# Designing a minibinder against a Desulfovibrionaceae helix-turn-helix protein

The binder covers a patch of helices and adjoining loops where hydrophobic side chains lie among polar and charged ones. This surface belongs to the target, a helix-turn-helix domain-containing protein from Desulfovibrionaceae. All structures and outcomes here are computed, with nothing measured at the bench.

Target sequence: NMRAGTVKQCLFGSALVNIRESLQISQYQLAKRTGIAEEYLNKLENSKREPKARMIIRLGRGLGVSPGDLLNEMDRLMRLEEDE

Starting binder, 94 residues: MSKEEIAKKAFKVAEKIAKELKEKAKTEDKEEGKETMKAYFRIKYGVNLALSGEIPNALTLLADNLKEYIEKFPDLAEEIKKLLELAEEAEKAQ

Computed backbone of the complex, before any changes:
């Protein structure tokens, strides 16, 4: 809706993909570990949807990473988009 | 060296390498940063997973990744080689 250079977008889905694929964890495996429906994970990864904090914590635990690292990766991606 | 001692040393070395990779990524463009952060996540979190003994061939995969990273990150090569030696030591102990 807005110009990319003037609006910060939620990039959580992109951060989740980057981390999950870096650790070689499939959506199926993450769904199994977290109890989150695989269809929901796919929607989350492919949309601009911003999950609630509890979901971020669940995803971090399922990935075996600090929830802070999920947020840090999201922040890194947002900063790169701002600098374009 | 015991499995516990190997794991403790590997974790410390991995944390040092991870900190350096995270700092490096802060000044890189989108594609370079993505590759550097991939190494960050694999090293920071992959050591514990590989040393758990619960995933077949996880130590071999870690060692293969570390061999790639020695060439990709020459400024960190000495520390990455140290981690590789610990991973190979752990693999022999299994």
């Amino acid at each position: 809706n807005m110009r990319a250079g003037t609006v910060k977008q939620c990039l959580f889905g992109s951060a989740l993909v980057n981390i999950r694929e870096s650790l070689q964890i499939s959506q199926y495996q993450l769904a199994k570990r977290t109890g989150i429906a695989e269809e929901y994970l796919n929607k989350l990864e492919n949309s601009k949807r911003e999950p609630k904090a509890r979901m971020i914590i669940r995803l971090g635990r399922g990935l075996g990473v600090s929830p802070g690292d999920l947020l840090n990766e999201m922040d890194r991606l947002m900063r790169l988009e701002e600098d374009e | 060296m015991s499995k516990e001692e190997i794991a403790k040393k590997a974790f410390k070395v991995a944390e040092k390498i991870a900190k350096e990779l995270k700092e490096k990524a802060k000044t890189e463009d989108k594609e370079e940063g993505k590759e550097t952060m991939k190494a960050y996540f694999r090293i920071k979190y992959g050591v514990n997973l590989a040393l758990s003994g619960e995933i077949p061939n996880a130590l071999t995969l870690l060692a293969d990744n570390l061999k790639e990273y020695i060439e990709k990150f020459p400024d960190l090569a000495e520390e990455i080689k140290k981690l590789l030696e610990l991973a190979e030591e752990a693999e022999k102990a299994q």

Binder helix 2 makes most of the starting contacts. Its Y40, F41, K44 and Y45 gather around target D69, while its K38 and R42 meet target S22. Each step mutates the baseline, the best binder so far. Residues are the binder's unless labelled as the target's.

## 1. D29→V, F41→M, R42→S

The binder bearing D29→V, F41→M and R42→S is predicted to underperform the baseline badly. In the baseline, F41 rests against target I19 and D69, R42 hydrogen-bonds to the backbone of target S22, and loop residue D29 grazes target L80. The variant cannot be placed reliably, so the blame is hard to divide.

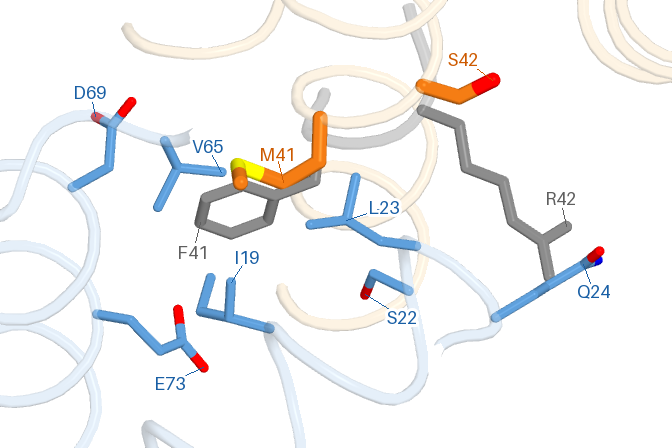
F41→M and R42→S near target I19, S22 and D69, with old side chains gray, new ones orange and target residues blue. Only one of the repeated predictions is pictured each time, with dashes for its possible hydrogen bonds; the text goes by what most predictions agree on, which may be fewer bonds.

## 2. F41→M, L61→H

With F41→M and L61→H, predicted affinity drops sharply, and no dependable pose emerges. Flexible methionine may replace the flat F41 ring poorly, but helix 3 also trades the leucine lying against target Q24 for a more polar residue.

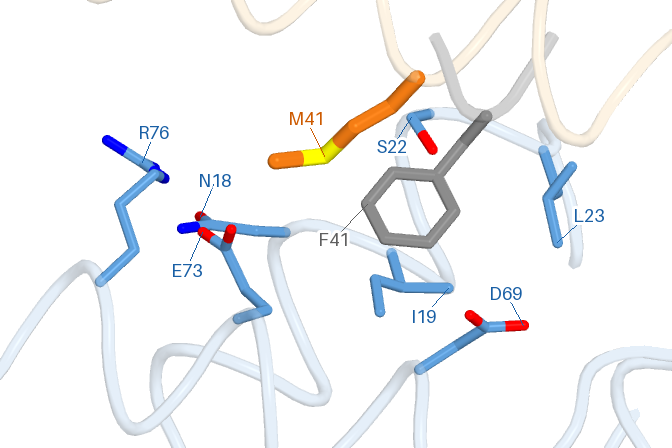
F41→M among target I19, S22, D69 and E73.

## 3. Y40→F, K44→I

For Y40→F and K44→I, the model expects binding to fall steeply. The mutations remove a hydroxyl that hydrogen-bonds to target D69 and a charge that pairs with it. The variant's placement is uncertain, but greasy replacements plausibly leave that carboxylate short of partners.

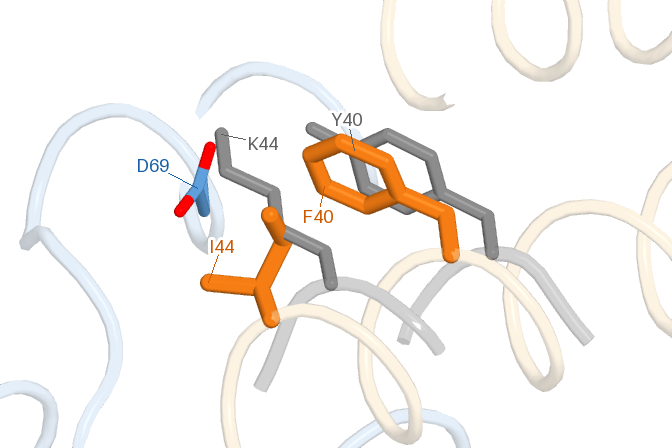
Y40→F and K44→I beside target D69.

## 4. K3→L, K38→T, L61→M

Predicted binding by the K3→L, K38→T and L61→M variant surpasses the baseline's, and all three are carried forward. K38 only leans on target S22, whereas T38 adds a hydrogen bond, suggesting that a short hydroxyl side chain suits the serine. L3 in helix 1 makes no lasting contact, and M61 only brushes target Q24. The new bond may explain the gain, though it is not tested alone.

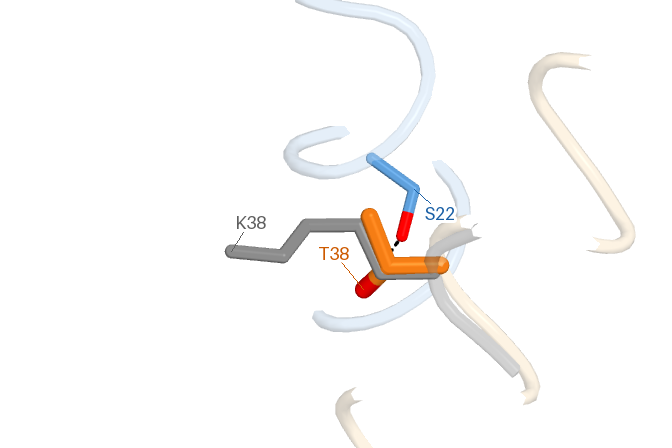
K38→T beside target S22.

## 5. F11→H, K44→R

The binder bearing F11→H and K44→R is predicted to perform like the baseline and is not kept. Arginine preserves the positive charge and the salt bridge to target D69, and position 11 in helix 1 stays off the interface. K30 loses its contact with target L80 at no evident net cost.

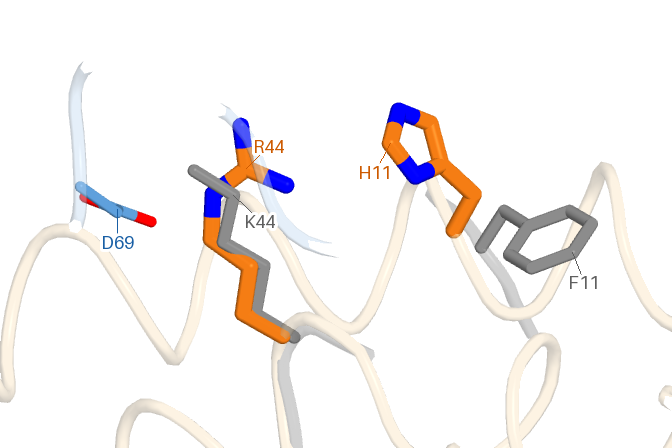
K44→R and F11→H, shown with target D69.

## 6. S52→T, A77→S, E79→D

With S52→T, A77→S and E79→D, affinity is expected to stay put, and the baseline stands. These are conservative swaps in helices 2 and 4, with no persistent target contact before or after.

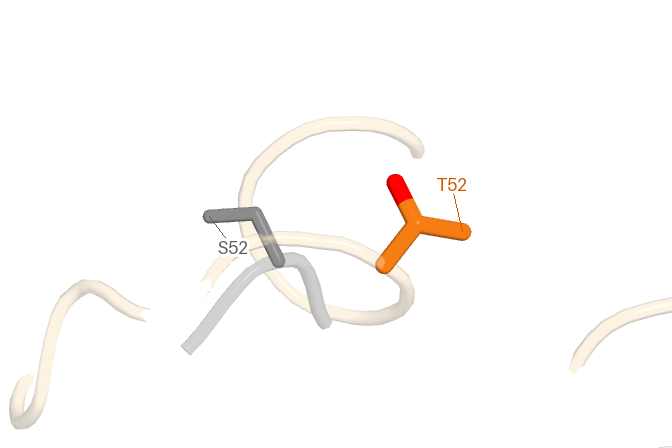
S52→T, with the old binder laid onto the new pose and no target residue near enough to draw.

## 7. K30→I, K34→Q

For K30→I and K34→Q, the model expects binding to fall a long way. The contacts do not explain this: I30 still meets target L80, and Q34 turns a glancing touch on target N18 into a hydrogen bond. Removing two positive charges from helix 2 may matter.

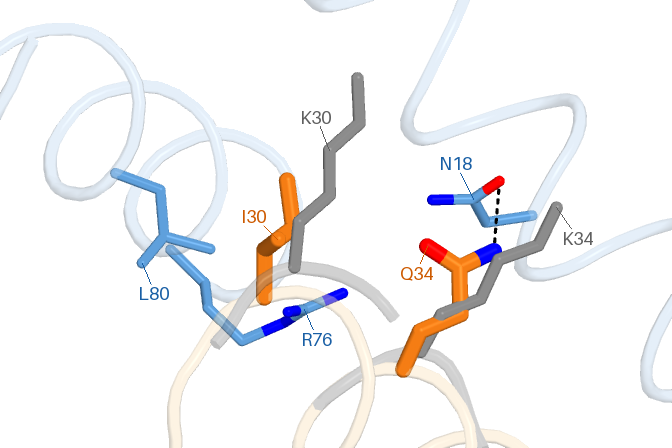
K30→I and K34→Q near target N18, R76 and L80.

## 8. K22→S, Y40→T

Computed binding by the K22→S and Y40→T variant trails the baseline's. Threonine seems too short to reproduce tyrosine's hydrogen bond and packing with target D69, and F41 loses that residue too. In helix 1, S22 gives up lysine's faint contact with target D69 and N72.

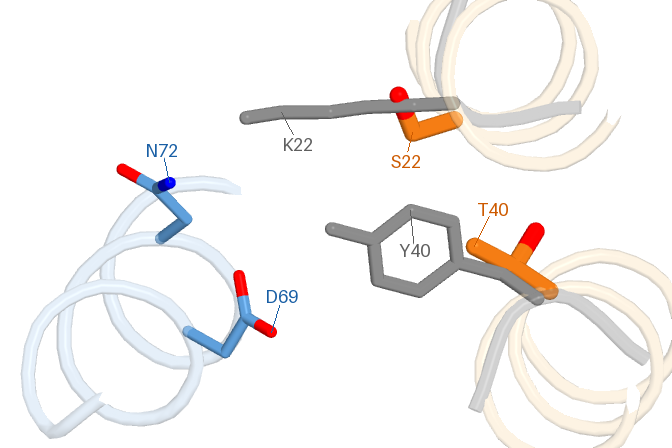
Y40→T and K22→S near target D69 and N72.

## 9. K44→R, F73→Y

The binder bearing K44→R and F73→Y is predicted to outperform the baseline and replaces it. Unlike in step 5, R44 loses the salt bridge to target D69, and loop position 73 remains out of steady contact. Elsewhere, L49 settles against target I25. That hydrophobic pairing may supply the gain, but neither mutation can claim it alone.

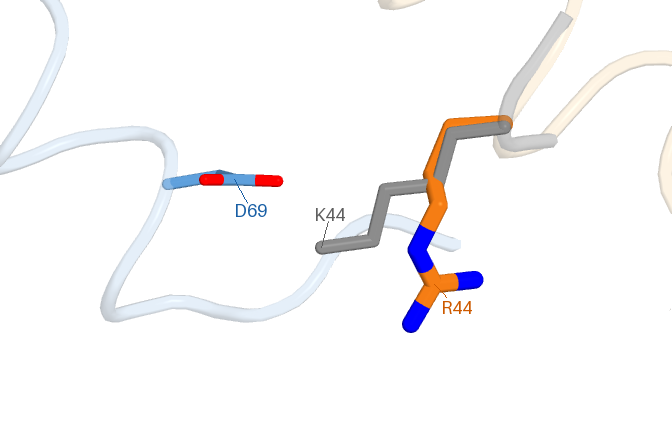
K44→R near target D69.

## 10. Y45→K, M61→S

With Y45→K and M61→S, predicted affinity decreases greatly, leaving no trustworthy pose. Y45 lies against target V65 and D69 and hydrogen-bonds to target D69 and the backbone of target S66. Lysine probably cannot mimic that combination of ring and hydroxyl, while serine offers target Q24 less surface than methionine.

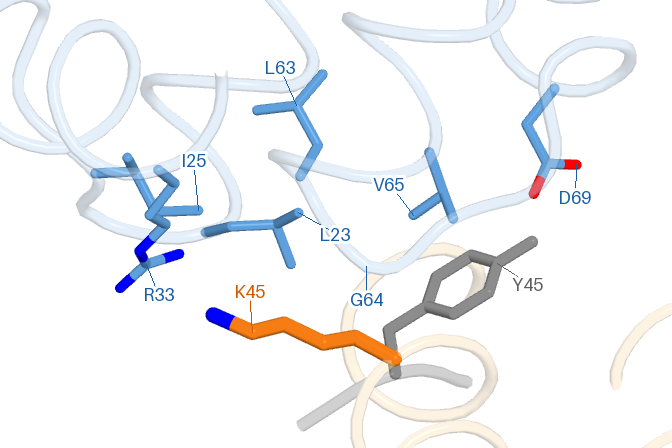
Y45→K near target G64, V65 and D69.

## 11. G33→W, M37→W

For G33→W and M37→W, the model expects binding to plunge and cannot settle on a complex. G33 skims target R76 and M37 rests on it, so two tryptophans a helical turn apart may crowd this spot.

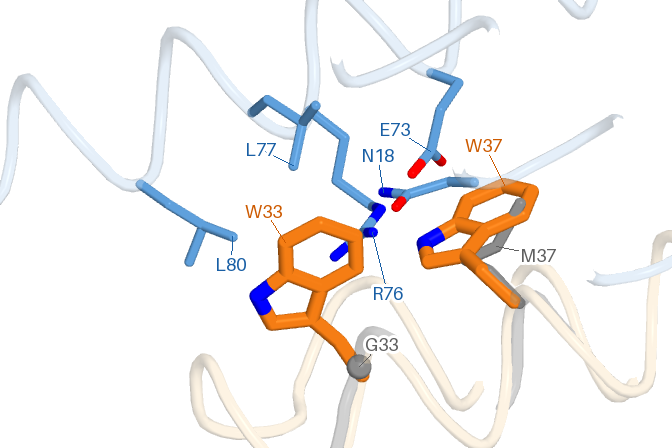
M37→W and G33→W near target E73, R76 and L80, with the variant laid onto the earlier pose.

## 12. K34→A, F41→W, Y45→Q

Modelled binding by the K34→A, F41→W and Y45→Q variant lags far behind the baseline's, with no clear placement. K34 is only marginally in contact, so enlarging one central ring and removing the other seems the likelier cause.

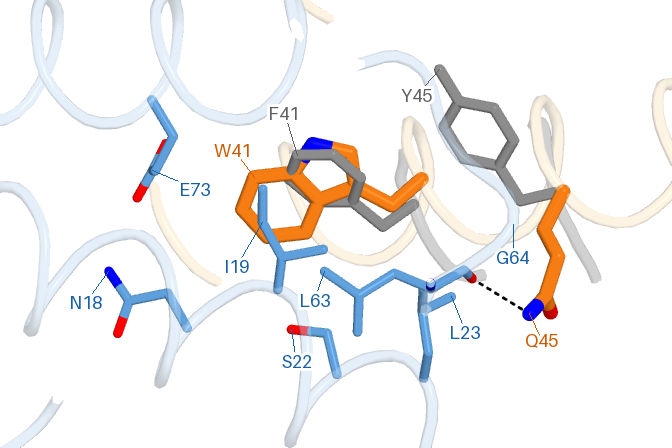
F41→W and Y45→Q near target I19, L23 and G64.

## 13. F11→H, D29→N

The binder bearing F11→H and D29→N is predicted to beat the baseline, and both mutations are kept. Their contacts offer no explanation: position 11 remains off the interface, and position 29 still grazes target L80. F11→H brings no evident gain in step 5, which hints at a benefit from removing the loop's negative charge, though the backgrounds differ.

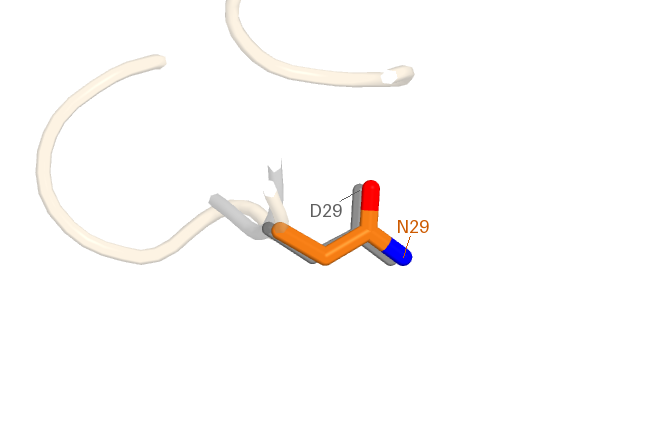
D29→N, with no target residue near enough to draw.

## 14. E28→Y, T38→H

With E28→Y and T38→H, affinity is expected to decrease severely. Histidine keeps the hydrogen bond and packing with target S22, and loop position 28 still skims target L80. However, both R42 and N65 lose the contacts they now make with target Q24 in the baseline. The bulkier histidine may nudge these neighbours away.

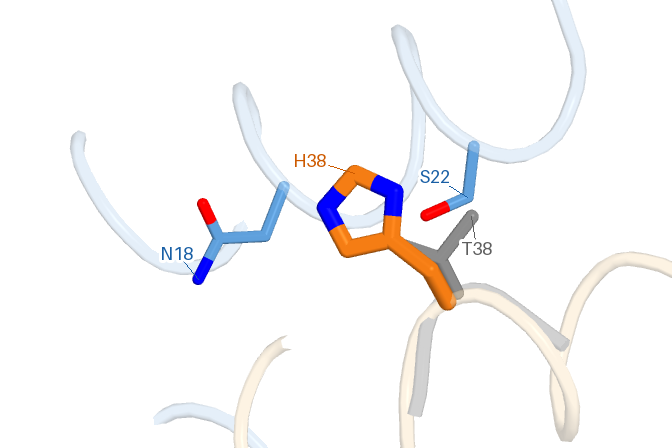
T38→H beside target N18 and S22.

## 15. F41→W, R42→K

For F41→W and R42→K, the model expects binding to fall heavily. Lysine retains the charge but loses arginine's bond to the backbone of target S22. Tryptophan leaves target D69 for target N18 and S22, and the binder shifts, perhaps to fit the larger ring. R44 gains bonds to target S66 and D69, but K22 loses its baseline salt bridge to target D69, and Y45 lets go of target V65 and S66.

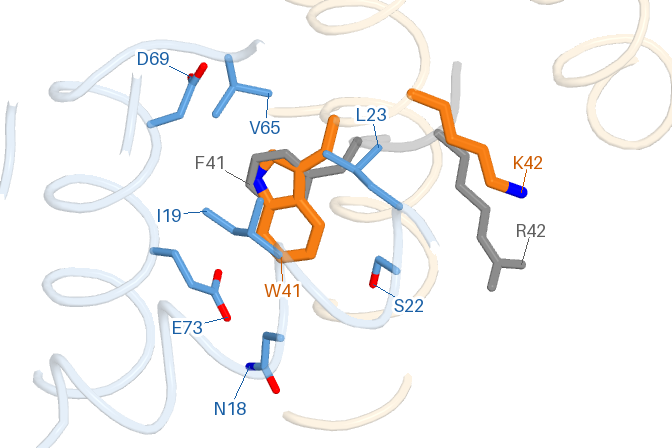
F41→W and R42→K near target N18, I19, S22 and E73.

## 16. F41→M, Y45→L

Predicted binding by the F41→M and Y45→L variant falls far short of the baseline's, and its pose is unresolved. Both replacements are hydrophobic, suggesting that greasiness alone cannot stand in for the two rings and tyrosine's hydrogen bonds.

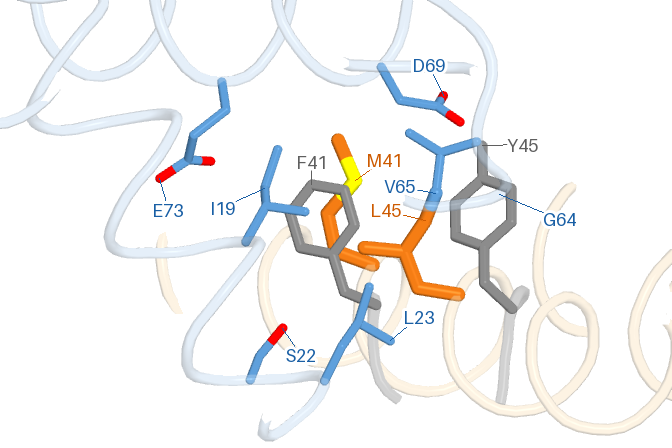
Y45→L and F41→M near target I19, V65 and D69.

## 17. F41→R, M61→Y, N65→H

The binder bearing F41→R, M61→Y and N65→H is predicted to do much worse than the baseline and has no convincing placement. Arginine would bring a charge next to hydrophobic target I19. The helix 3 mutations may also disturb M61's packing and N65's hydrogen bond with target Q24.

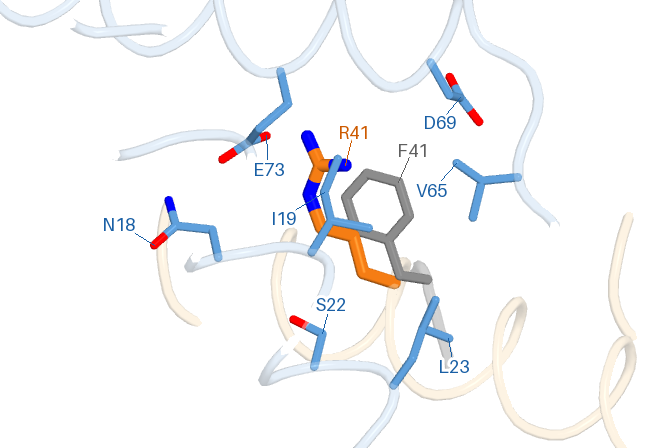
F41→R near target I19, D69 and E73, with the variant laid onto the earlier pose.

## 18. R42→N, S52→M

With R42→N and S52→M, computed affinity drops steeply. Asparagine keeps the backbone bond to target S22 but loses the packing against target S22 and Q24, so arginine's length probably matters. Position 52 only brushes target R33 either way. R44 regains its salt bridge to target D69, while K22, F41 and L49 lose target D69, E73 and I25, respectively.

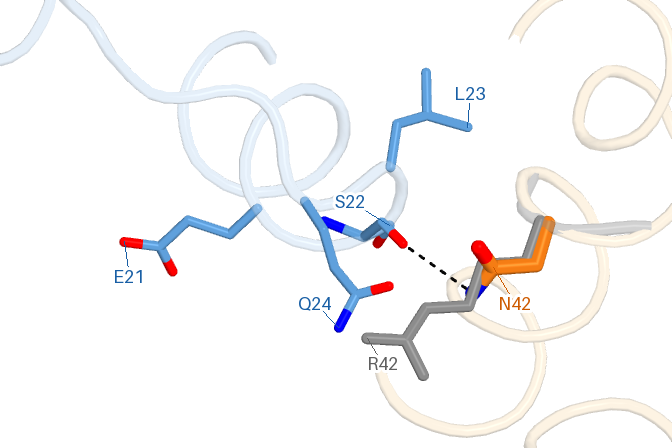
R42→N beside target S22, L23 and Q24.

## The resulting design

The best design comes from step 13 and carries K3→L, F11→H, D29→N, K38→T, K44→R, L61→M and F73→Y. It is predicted to bind far better than the start, with a confidently modelled interface.

Final sequence: MSLEEIAKKAHKVAEKIAKELKEKAKTENKEEGKETMTAYFRIRYGVNLALSGEIPNALTMLADNLKEYIEKYPDLAEEIKKLLELAEEAEKAQ

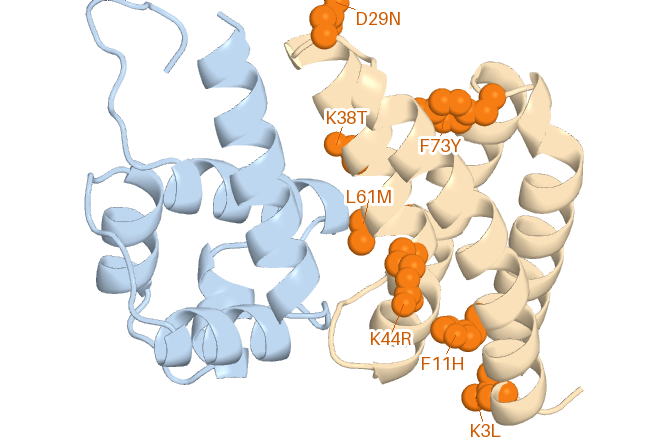
The final complex, with the target pale blue, the binder pale orange and side chains that differ from the start as orange spheres.

## What this target wants from a binder

The predictions favor an aromatic core on helix 2: phenylalanine at 41 against target I19, D69 and E73, and tyrosines at 40 and 45 bonding to target D69, with Y45 also holding the backbone of target S66. Beside target S22, they favor a small hydroxyl side chain at 38 and a long arginine at 42.

Around that core, L49 covers target L23 and I25, M61 and N65 hold target Q24, and M37 and K30 rest on target R76 and L80. K22 and E54 form salt bridges with target D69 and R33, while a bridge from position 44 appears dispensable.

The predictions disfavor replacing the core rings or R42, adding bulk at 33, 37 or 38, and removing K30 and K34 together. Since every step combines mutations, these preferences for individual positions remain inferences.